# Editing an antibody Fv against a Paramecium ubiquitin-like domain-containing protein

Target sequence: MIIYGAFDKKFSNNRINMKPFQVDISPNSTIEELKILITLQFTNLSLEEFDILNSQGIRQREISSVQGLYQERQDVIQIFVANSSNLNAACCNLI

Starting heavy (HC) and light (LC) chains, each numbered sequentially: VH: EVQLVESGGGLVQPGGSLRLSCAASGYTDSNDVMNWVRQAPGKGLEWMGWIGIGNGNTIYADSVKGRFTFSLDTSKSTAYLQMNSLRAEDTAVYYCARNHPLLGIEYWGQGTLVTVSS VL: DIQMTQSPSSLSASVGDRVTITCKASQNVRYFLAWYQQKPGKAPKALIYSASSLQSGVPYRFSGSGSGTDFTLTISSLQPEDFATYYCQQYRSRRYTFGQGTKVEIK

Modelled complex:
């Protein structure tokens, strides 16, 4: 399954060329596995610094299936890369 | 089915350079990475880094960063390891090894010996 | 980097013995753990991926278990061809790391 990715408008990491991208992944794979493949395309992006949002902007749990990103009546599976929502980290105010 | 064949190993003096080749055959996923892994005589496996088959992105282990460079020639289905400023501690058998990032290494070459000695 | 520590470093065993090798990761690697077999003068051979999945052509006497930080390779009944060095390897991080190896020798 081909997933189309873009960086969320509020994403912040100046070491990354935040261009649109594609990922080919099994529907049975997890969101964490999707994130691993993304870090191979963006080698200055670590797993801990981002979350996956679905096409509706909803944060996806890492243990969830990639199949859950599929939405009927859409030709394209779209995701967004957003800064981690780890609210316990003091460094995570809008920097 | 993937087959990997390394070549280009040999005897080289300290400070010298050497280029290893890894010829690949068979169909694989464009998400695959080609690893370089070395093993000094009587020692364990040391991961040196990888190059992404579909995108050419590289990650280097700290031990080789700056002295060694990975590259691809996709028209020849061949990965290269350029080694510069070689030292005695670089004496090892050098393997190329290929995996999908979500799976462990499935394919290993036979290895090629590099000996760095005056 | 994620450190991988194998135990024991070596062991002696007889044909027919049950052999257990452990691998401990310094950080949670979930199931992104592989096992390799290497005989002297040969390339490593893939045995296990995803902690417990057998590679194609690997005999069923090999099994892997564990998740997170603690992993085990088991050979249920050691055969003459199983005397080798075994390595674990994590691939959750894009910076891969191997364990130091466990040598299985004839008693």
């Amino acid at each position: 399954m081909i997933i189309y990715g873009a960086f969320d408008k509020k994403f912040s990491n100046n070491r990354i060329n935040m261009k649109p991208f594609q990922v080919d992944i099994s529907p049975n794979s997890t969101i964490e596995e999707l994130k691993i493949l993304i870090t191979l395309q963006f080698t200055n992006l670590s797993l801990e610094e981002f979350d996956i949002l679905n096409s509706q902007g909803i944060r996806q749990r890492e243990i969830s299936s990639v199949q859950g990103l599929y939405q009927e009546r859409q030709d394209v599976i779209q995701i967004f890369v957003a800064n981690s929502s780890n609210l316990n980290a003091a460094c995570c105010n809008l920097i | 089915e993937v087959q990997l064949v390394e070549s280009g190993g040999g005897l080289v003096q300290p400070g010298g350079s050497l280029r290893l080749s890894c010829a690949a055959s068979g169909y694989t996923d464009s998400n695959d990475v080609m690893n370089w892994v070395r093993q000094a005589p009587g020692k364990g496996l040391e991961w040196m880094g990888w190059i992404g088959i579909g995108n050419g992105n590289t990650i280097y282990a700290d031990s080789v960063k700056g002295r060694f460079t990975f590259s691809l020639d996709t028209s020849k289905s061949t990965a290269y390891l350029q080694m510069n400023s070689l030292r005695a501690e670089d004496t090892a058998v050098y393997y190329c090894a290929r995996n999908h990032p979500l799976l462990g290494i499935e394919y290993w070459g036979q290895g090629t010996l590099v000996t760095v000695s005056s | 980097d994620i450190q991988m520590t194998q135990s024991p470093s070596s062991l002696s065993a007889s044909v027919g013995d049950r052999v257990t090798i452990t691998c401990k990761a310094s950080q949670n690697v979930r199931y992104f753990l592989a096992w390799y077999q290497q005989k002297p003068g040969k390339a490593p051979k893939a045995l296990i991926y995803s902690a417990s999945s057998l590679q194609s052509g690997v005999p069923y006497r090999f099994s892997g278990s564990g998740s997170g930080t603690d992993f085990t390779l088991t050979i249920s009944s050691l055969q003459p061809e199983d005397f080798a060095t075994y390595y674990c390897q994590q691939y959750r991080s894009r910076r891969y790391t191997f364990g130091q190896g466990t040598k299985v020798e004839i008693k």

All structures and binding effects here are computed predictions, not experimental measurements.

## Round 1: HC N31P + LC R30F + LC F32L

Binding is evaluated for HC N31P + LC R30F + LC F32L, which is predicted to hurt it greatly. In the starting design, the first incumbent, HC Asn31 hydrogen-bonds to the backbone of target Asp24, LC Arg30 forms a salt bridge with target Glu32, and LC Phe32 rests against target Glu33 and Ile36. The edits remove a hydrogen-bonding amide, a charge and a ring at the edited sites, and no reliable complex emerges.

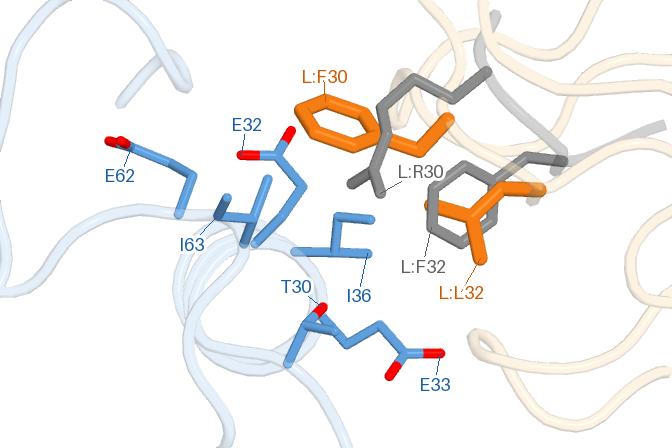
LC R30F + LC F32L near target Glu32, Glu33 and Ile36, with old side chains gray, new ones orange and target residues blue. Only one of the repeated predictions is pictured each time, with dashes for its possible hydrogen bonds; the description keeps to bonds found in a majority of the models.

## Round 2: LC Y31V + LC F32G + LC R92P

If LC Y31V + LC F32G + LC R92P is tested, it should come out far behind the incumbent. LC Tyr31 hydrogen-bonds to target Glu33, and LC Arg92 pairs with target Glu32. Neither valine nor proline can do this, and glycine leaves nothing to cover target Ile36. The pose becomes uncertain.

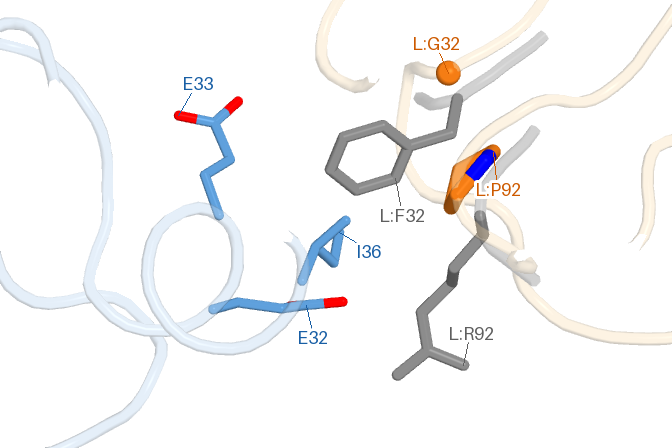
LC F32G + LC R92P near target Glu32, Glu33 and Ile36.

## Round 3: HC N31F + HC I59L + HC P101V + LC F32Y

Once HC N31F + HC I59L + HC P101V + LC F32Y is introduced, the Fv becomes a much weaker predicted binder. Besides the contacts of HC Asn31 and LC Phe32, this puts at stake HC Ile59 against target Thr43 and HC Pro101 against target Leu37 and Leu40. No dependable pose results, and no single edit can be blamed.

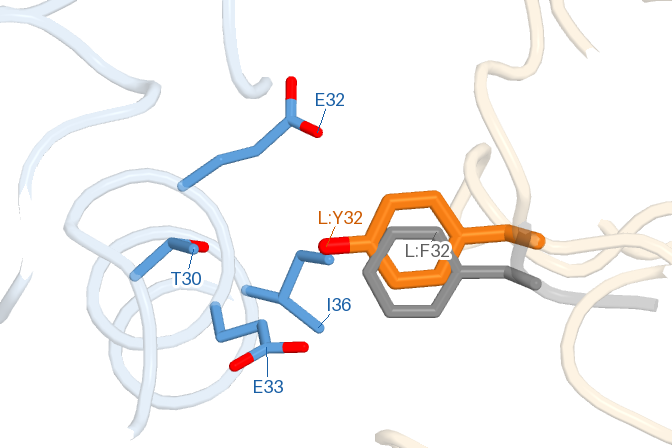
LC F32Y near target Glu32, Glu33 and Ile36.

## Round 4: LC R92N

LC R92N seems, in the model, to hurt binding severely. This edit alone leaves the complex without a trustworthy pose. Asparagine is short and neutral, so it probably cannot replace arginine's reach to target Glu32.

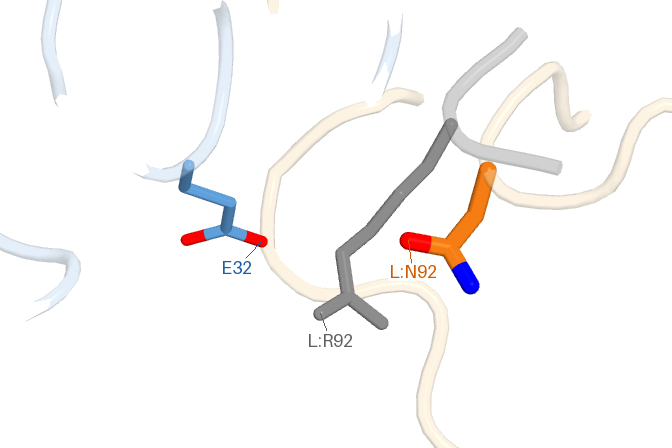
LC R92N beside target Glu32.

## Round 5: LC Y31K + LC F32Q + LC R92E + LC R94F

Binding is evaluated for LC Y31K + LC F32Q + LC R92E + LC R94F, and the prediction is a large loss. LC Arg94 hydrogen-bonds to the target backbone at Thr39, Phe42, Thr43 and Leu45, which a phenyl ring cannot do. LC Glu92 would face the like charge of target Glu32, and the rings at LC 31 and 32 vanish. The placement is unreliable, so these explanations are inferences.

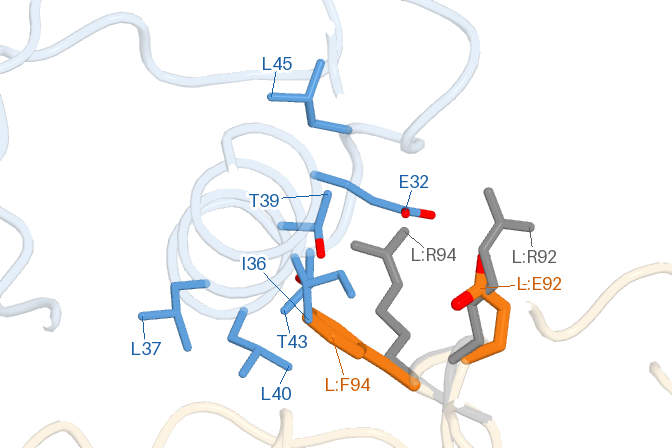
LC R94F + LC R92E, laid onto the earlier pose, near target Glu32, Thr39, Thr43 and Leu45.

## Round 6: HC N55P + HC L102G + LC R94T

If HC N55P + HC L102G + LC R94T is tested, it is expected to trail the incumbent by far. HC Asn55 only grazes target Leu40 and Gln41, but HC Leu102 lies against Glu33, Ile36 and Leu37 on the target helix. Glycine gives up that cover, and threonine is probably too short for the backbone bonds of LC Arg94. No clear pose remains.

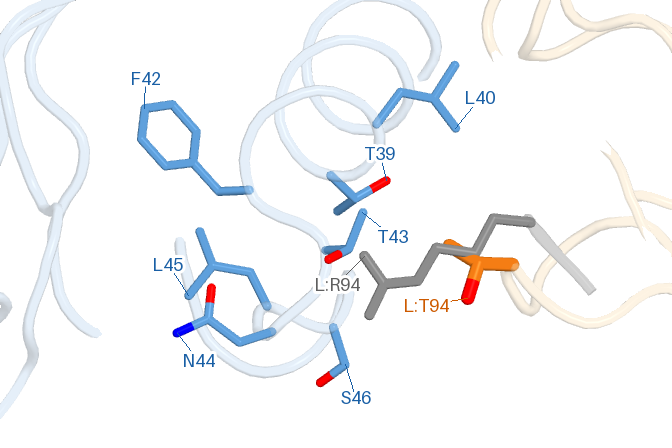
LC R94T near target Thr39, Phe42, Thr43 and Leu45.

## Round 7: HC N55D + HC P101V + LC R94V

With HC N55D + HC P101V + LC R94V introduced, the Fv becomes a far weaker binder in prediction, again without a settled pose. Valine's side chain cannot make the hydrogen bonds of LC Arg94, although the new charge at HC 55 or the loss of proline at HC 101 could also matter.

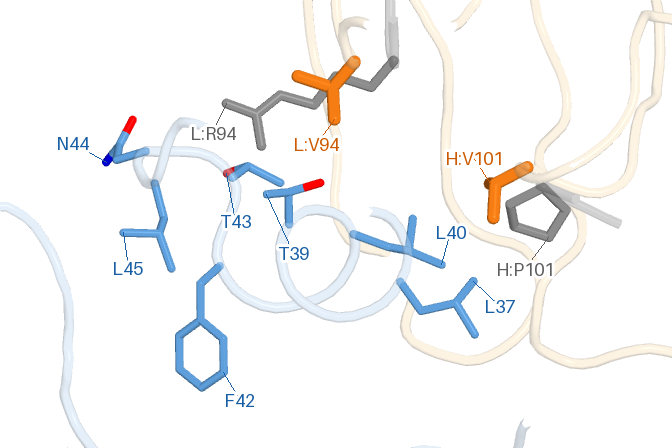
LC R94V + HC P101V near target Leu37, Thr39, Leu40 and Thr43.

## Round 8: HC N55T

HC N55T seems not to matter for predicted binding. Asparagine brushes target Leu40 and Gln41, while threonine brushes only Gln41. This peripheral site apparently accepts either small polar residue, and the starting design remains the incumbent.

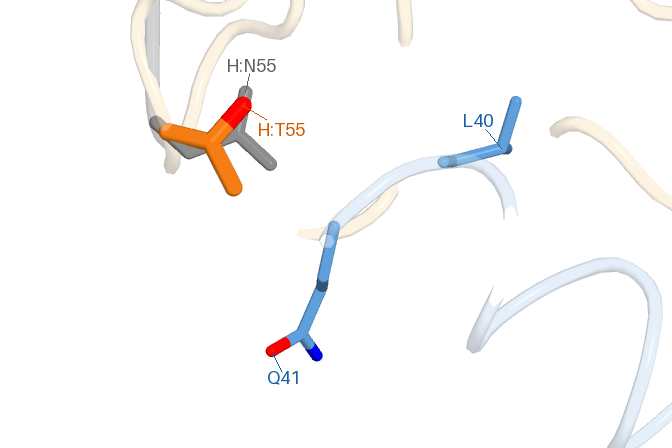
HC N55T near target Leu40 and Gln41.

## Round 9: LC R92Y

Binding is evaluated for LC R92Y, which is predicted to help. Tyrosine trades the salt bridge to target Glu32 for a hydrogen bond, and its ring settles against target Glu32, Ile36 and Leu47. Reach and nonpolar contact thus appear to matter more here than positive charge. This variant becomes the incumbent.

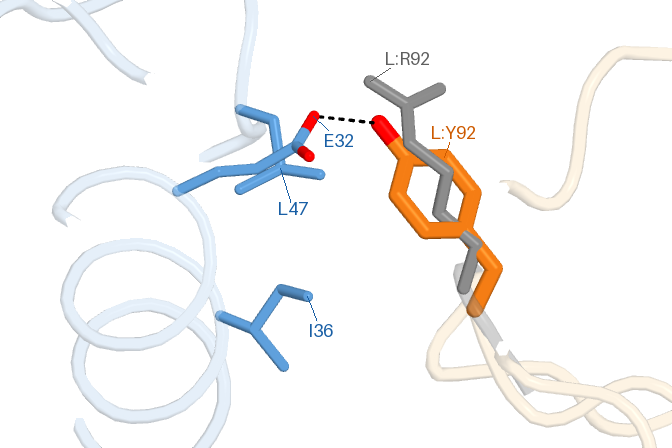
LC R92Y among target Glu32, Ile36 and Leu47.

## Round 10: HC L102V

If HC L102V is tested, it should come out behind the incumbent. Valine still meets target Glu33, Ile36 and Leu37, but LC Tyr92 loses target Ile36. Meanwhile, LC Tyr31 gains contact with target Thr30 and Glu33, and LC Phe32 with target Glu32. These mixed changes do not clearly explain the result, though the shorter side chain may fit less snugly.

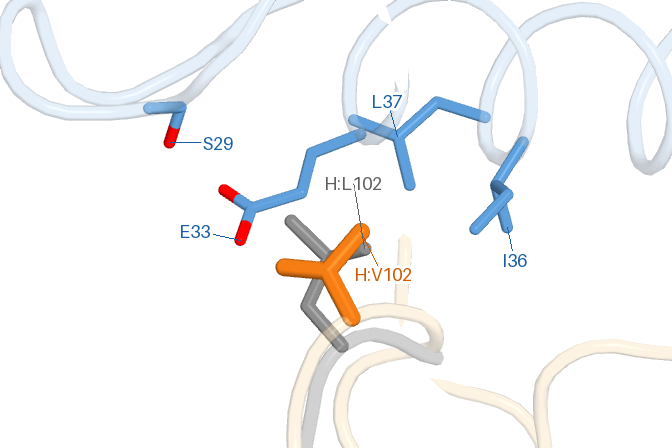
HC L102V against target Glu33, Ile36 and Leu37.

## Round 11: LC Y92S

Once LC Y92S is introduced, the Fv becomes a much weaker computed binder, with no credible pose. Serine keeps a hydroxyl but lacks the ring that carries it to target Glu32 and covers Ile36 and Leu47. As with asparagine, a short polar group seems insufficient.

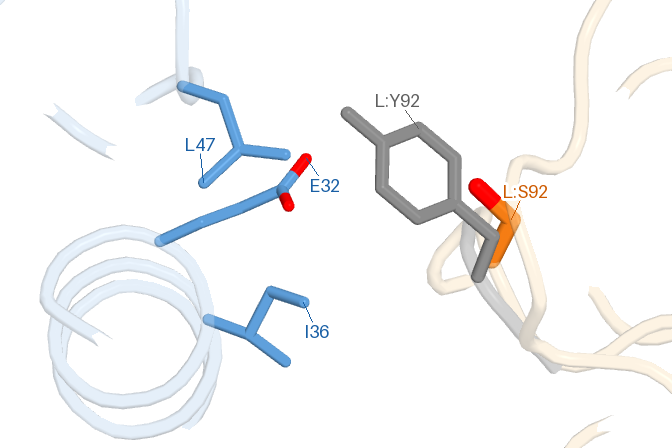
LC Y92S near target Glu32, Ile36 and Leu47.

## Round 12: HC P101M + HC L103R + LC F32Y + LC R94Q

HC P101M + HC L103R + LC F32Y + LC R94Q seems, by prediction, to help binding. The longer, flexible HC Met101 keeps target Leu37 and Leu40 and also reaches Ile36. LC Tyr32 retains its predecessor's contacts and hydrogen-bonds to target Glu32, as LC Tyr92 lets that bond go. LC Gln94 lies against target Thr39 and Thr43 without arginine's backbone bonds, and HC 103 has no lasting target contact before or after.

Elsewhere, HC Asn31 gains target Leu37, HC Trp50 gains target Thr43, and HC Asn55 bonds to the backbone of target Leu40. Credit cannot be divided, and the whole set enters the incumbent, including the LC F32Y that was part of round 3's loss.

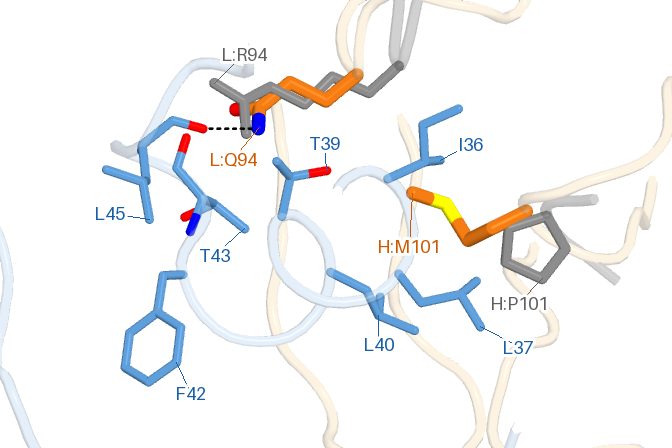
LC R94Q + HC P101M near target Ile36, Leu37, Thr39, Leu40 and Thr43.

## Round 13: HC N99G + LC S93T + LC Y96W

Binding is evaluated for HC N99G + LC S93T + LC Y96W, which improves it in the model. None of these positions holds a persistent target contact, before or after. However, HC Asn57 now leans on target Thr43, and LC Gln94 bonds to that residue's backbone. The effect may be indirect, through the shape of the binding loops. These edits are carried forward together.

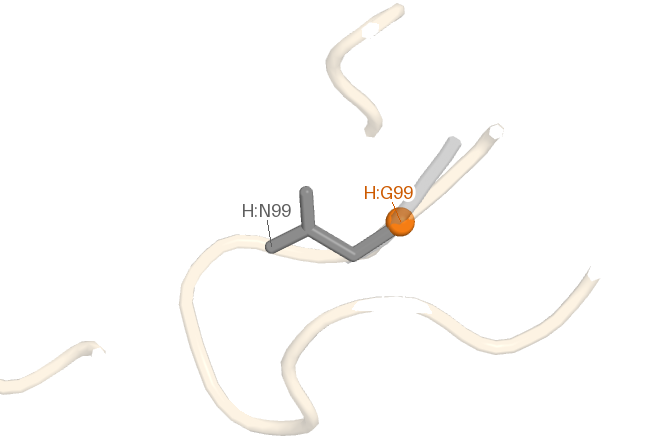
HC N99G, with no target residue close enough to be drawn.

## Round 14: HC I53T + HC M101I + HC L102V + LC Q94L

If HC I53T + HC M101I + HC L102V + LC Q94L is tested, it should fall far behind the incumbent. The pose changes. LC Leu94, unable to repeat glutamine's bonds to the backbone of target Thr39 and Thr43, sits against target Glu33, Ile36 and Leu37 instead. HC Val102 loses its hold on that patch, HC Ile101 misses target Ile36, and HC 53 stays out of steady contact. Losing a polar anchor while shortening the hydrophobic pair plausibly lets the Fv shift.

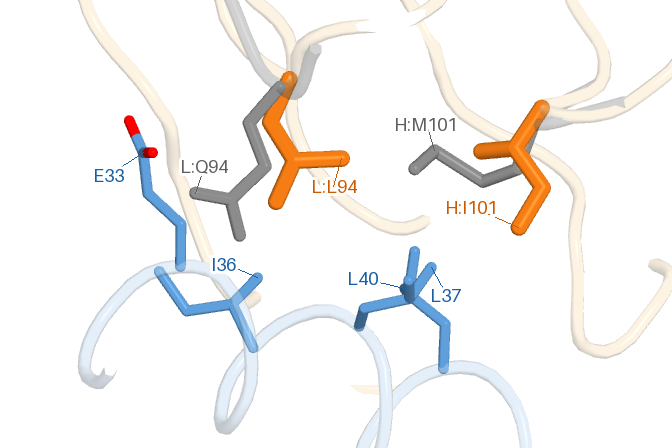
LC Q94L + HC M101I, with the old binder laid onto the new pose, near target Glu33, Ile36, Leu37 and Leu40.

## Round 15: HC N55R + LC Y31K + LC Y32D + LC Y92P

Once HC N55R + LC Y31K + LC Y32D + LC Y92P is introduced, predicted binding becomes much weaker. LC Lys31 does form a salt bridge with target Glu33, and HC Arg55 bonds to the backbone of target Gln41 instead of Leu40, while HC Asn57 loses its Gln41 bond. But LC Asp32 only skims target Ile36 and brings negative charge toward the target's glutamates, and LC Pro92 meets target Ile36 instead of Leu47. Losing the rings at LC 32 and 92 probably outweighs the new contacts.

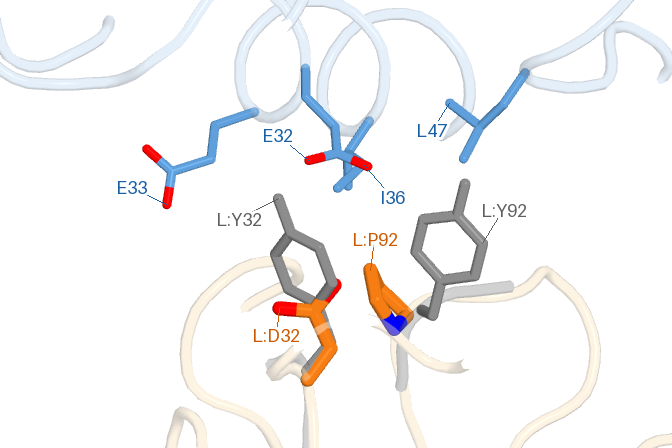
LC Y32D + LC Y92P near target Glu32, Glu33, Ile36 and Leu47.

## Round 16: LC Y31H

LC Y31H seems to leave modelled binding about the same. Histidine makes only glancing contact with target Glu33, so tyrosine's hydrogen bond there appears dispensable. The incumbent keeps tyrosine.

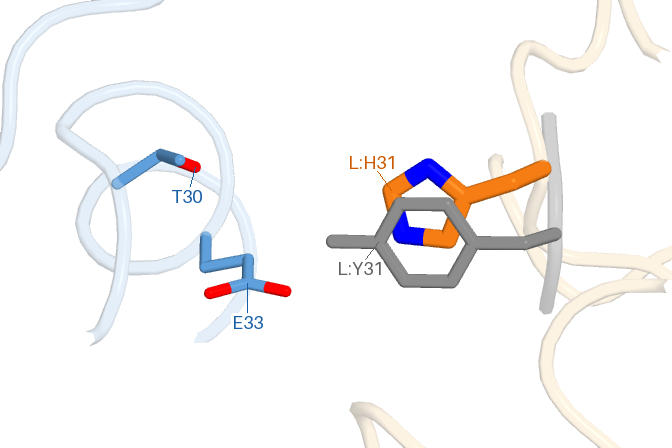
LC Y31H near target Thr30 and Glu33.

## The resulting design

The best design is that of round 13, carrying HC N99G + HC P101M + HC L103R + LC F32Y + LC R92Y + LC S93T + LC R94Q + LC Y96W. It is predicted to bind far better than the start, and its interface is modelled with confidence.

Final sequences: VH: EVQLVESGGGLVQPGGSLRLSCAASGYTDSNDVMNWVRQAPGKGLEWMGWIGIGNGNTIYADSVKGRFTFSLDTSKSTAYLQMNSLRAEDTAVYYCARGHMLRGIEYWGQGTLVTVSS VL: DIQMTQSPSSLSASVGDRVTITCKASQNVRYYLAWYQQKPGKAPKALIYSASSLQSGVPYRFSGSGSGTDFTLTISSLQPEDFATYYCQQYYTQRWTFGQGTKVEIK

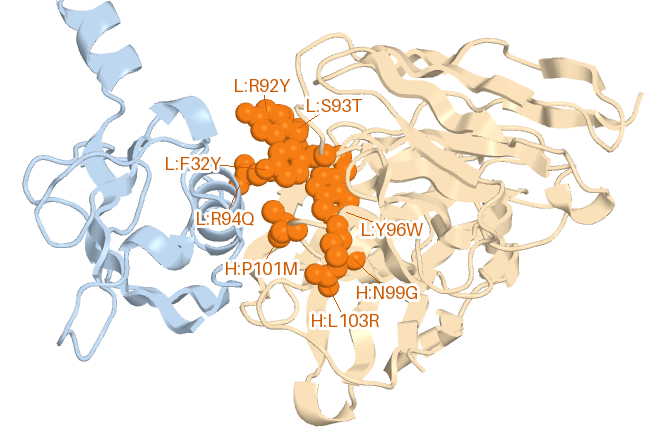
The whole final complex, with the target pale blue, the binder pale orange and side chains that differ from the start as orange spheres.

## What this target wants from a binder

The predictions favor covering the target's helical patch of Ile36, Leu37 and Leu40 with sizeable nonpolar side chains: methionine at HC 101 and leucine rather than valine at HC 102, with HC Trp50 alongside. At the acidic end, they favor LC Arg30 and LC Tyr32 meeting target Glu32, and a large residue at LC 92, where tyrosine reaches target Leu47 and outperforms arginine.

Around target Thr39 to Thr43, they favor polar side chains that bond to the backbone, with HC Asn57 and glutamine or arginine at LC 94. HC Asn31 plays the same role at target Asp24. HC 55 tolerates threonine, and LC 31 tolerates histidine.

The clearest thing to avoid is a short polar residue at LC 92. Acidic residues facing target Glu32 and Glu33, loss of the ring at LC 32, and nonpolar or short residues at LC 94 also look unfavorable, though these appear only in combination with other edits.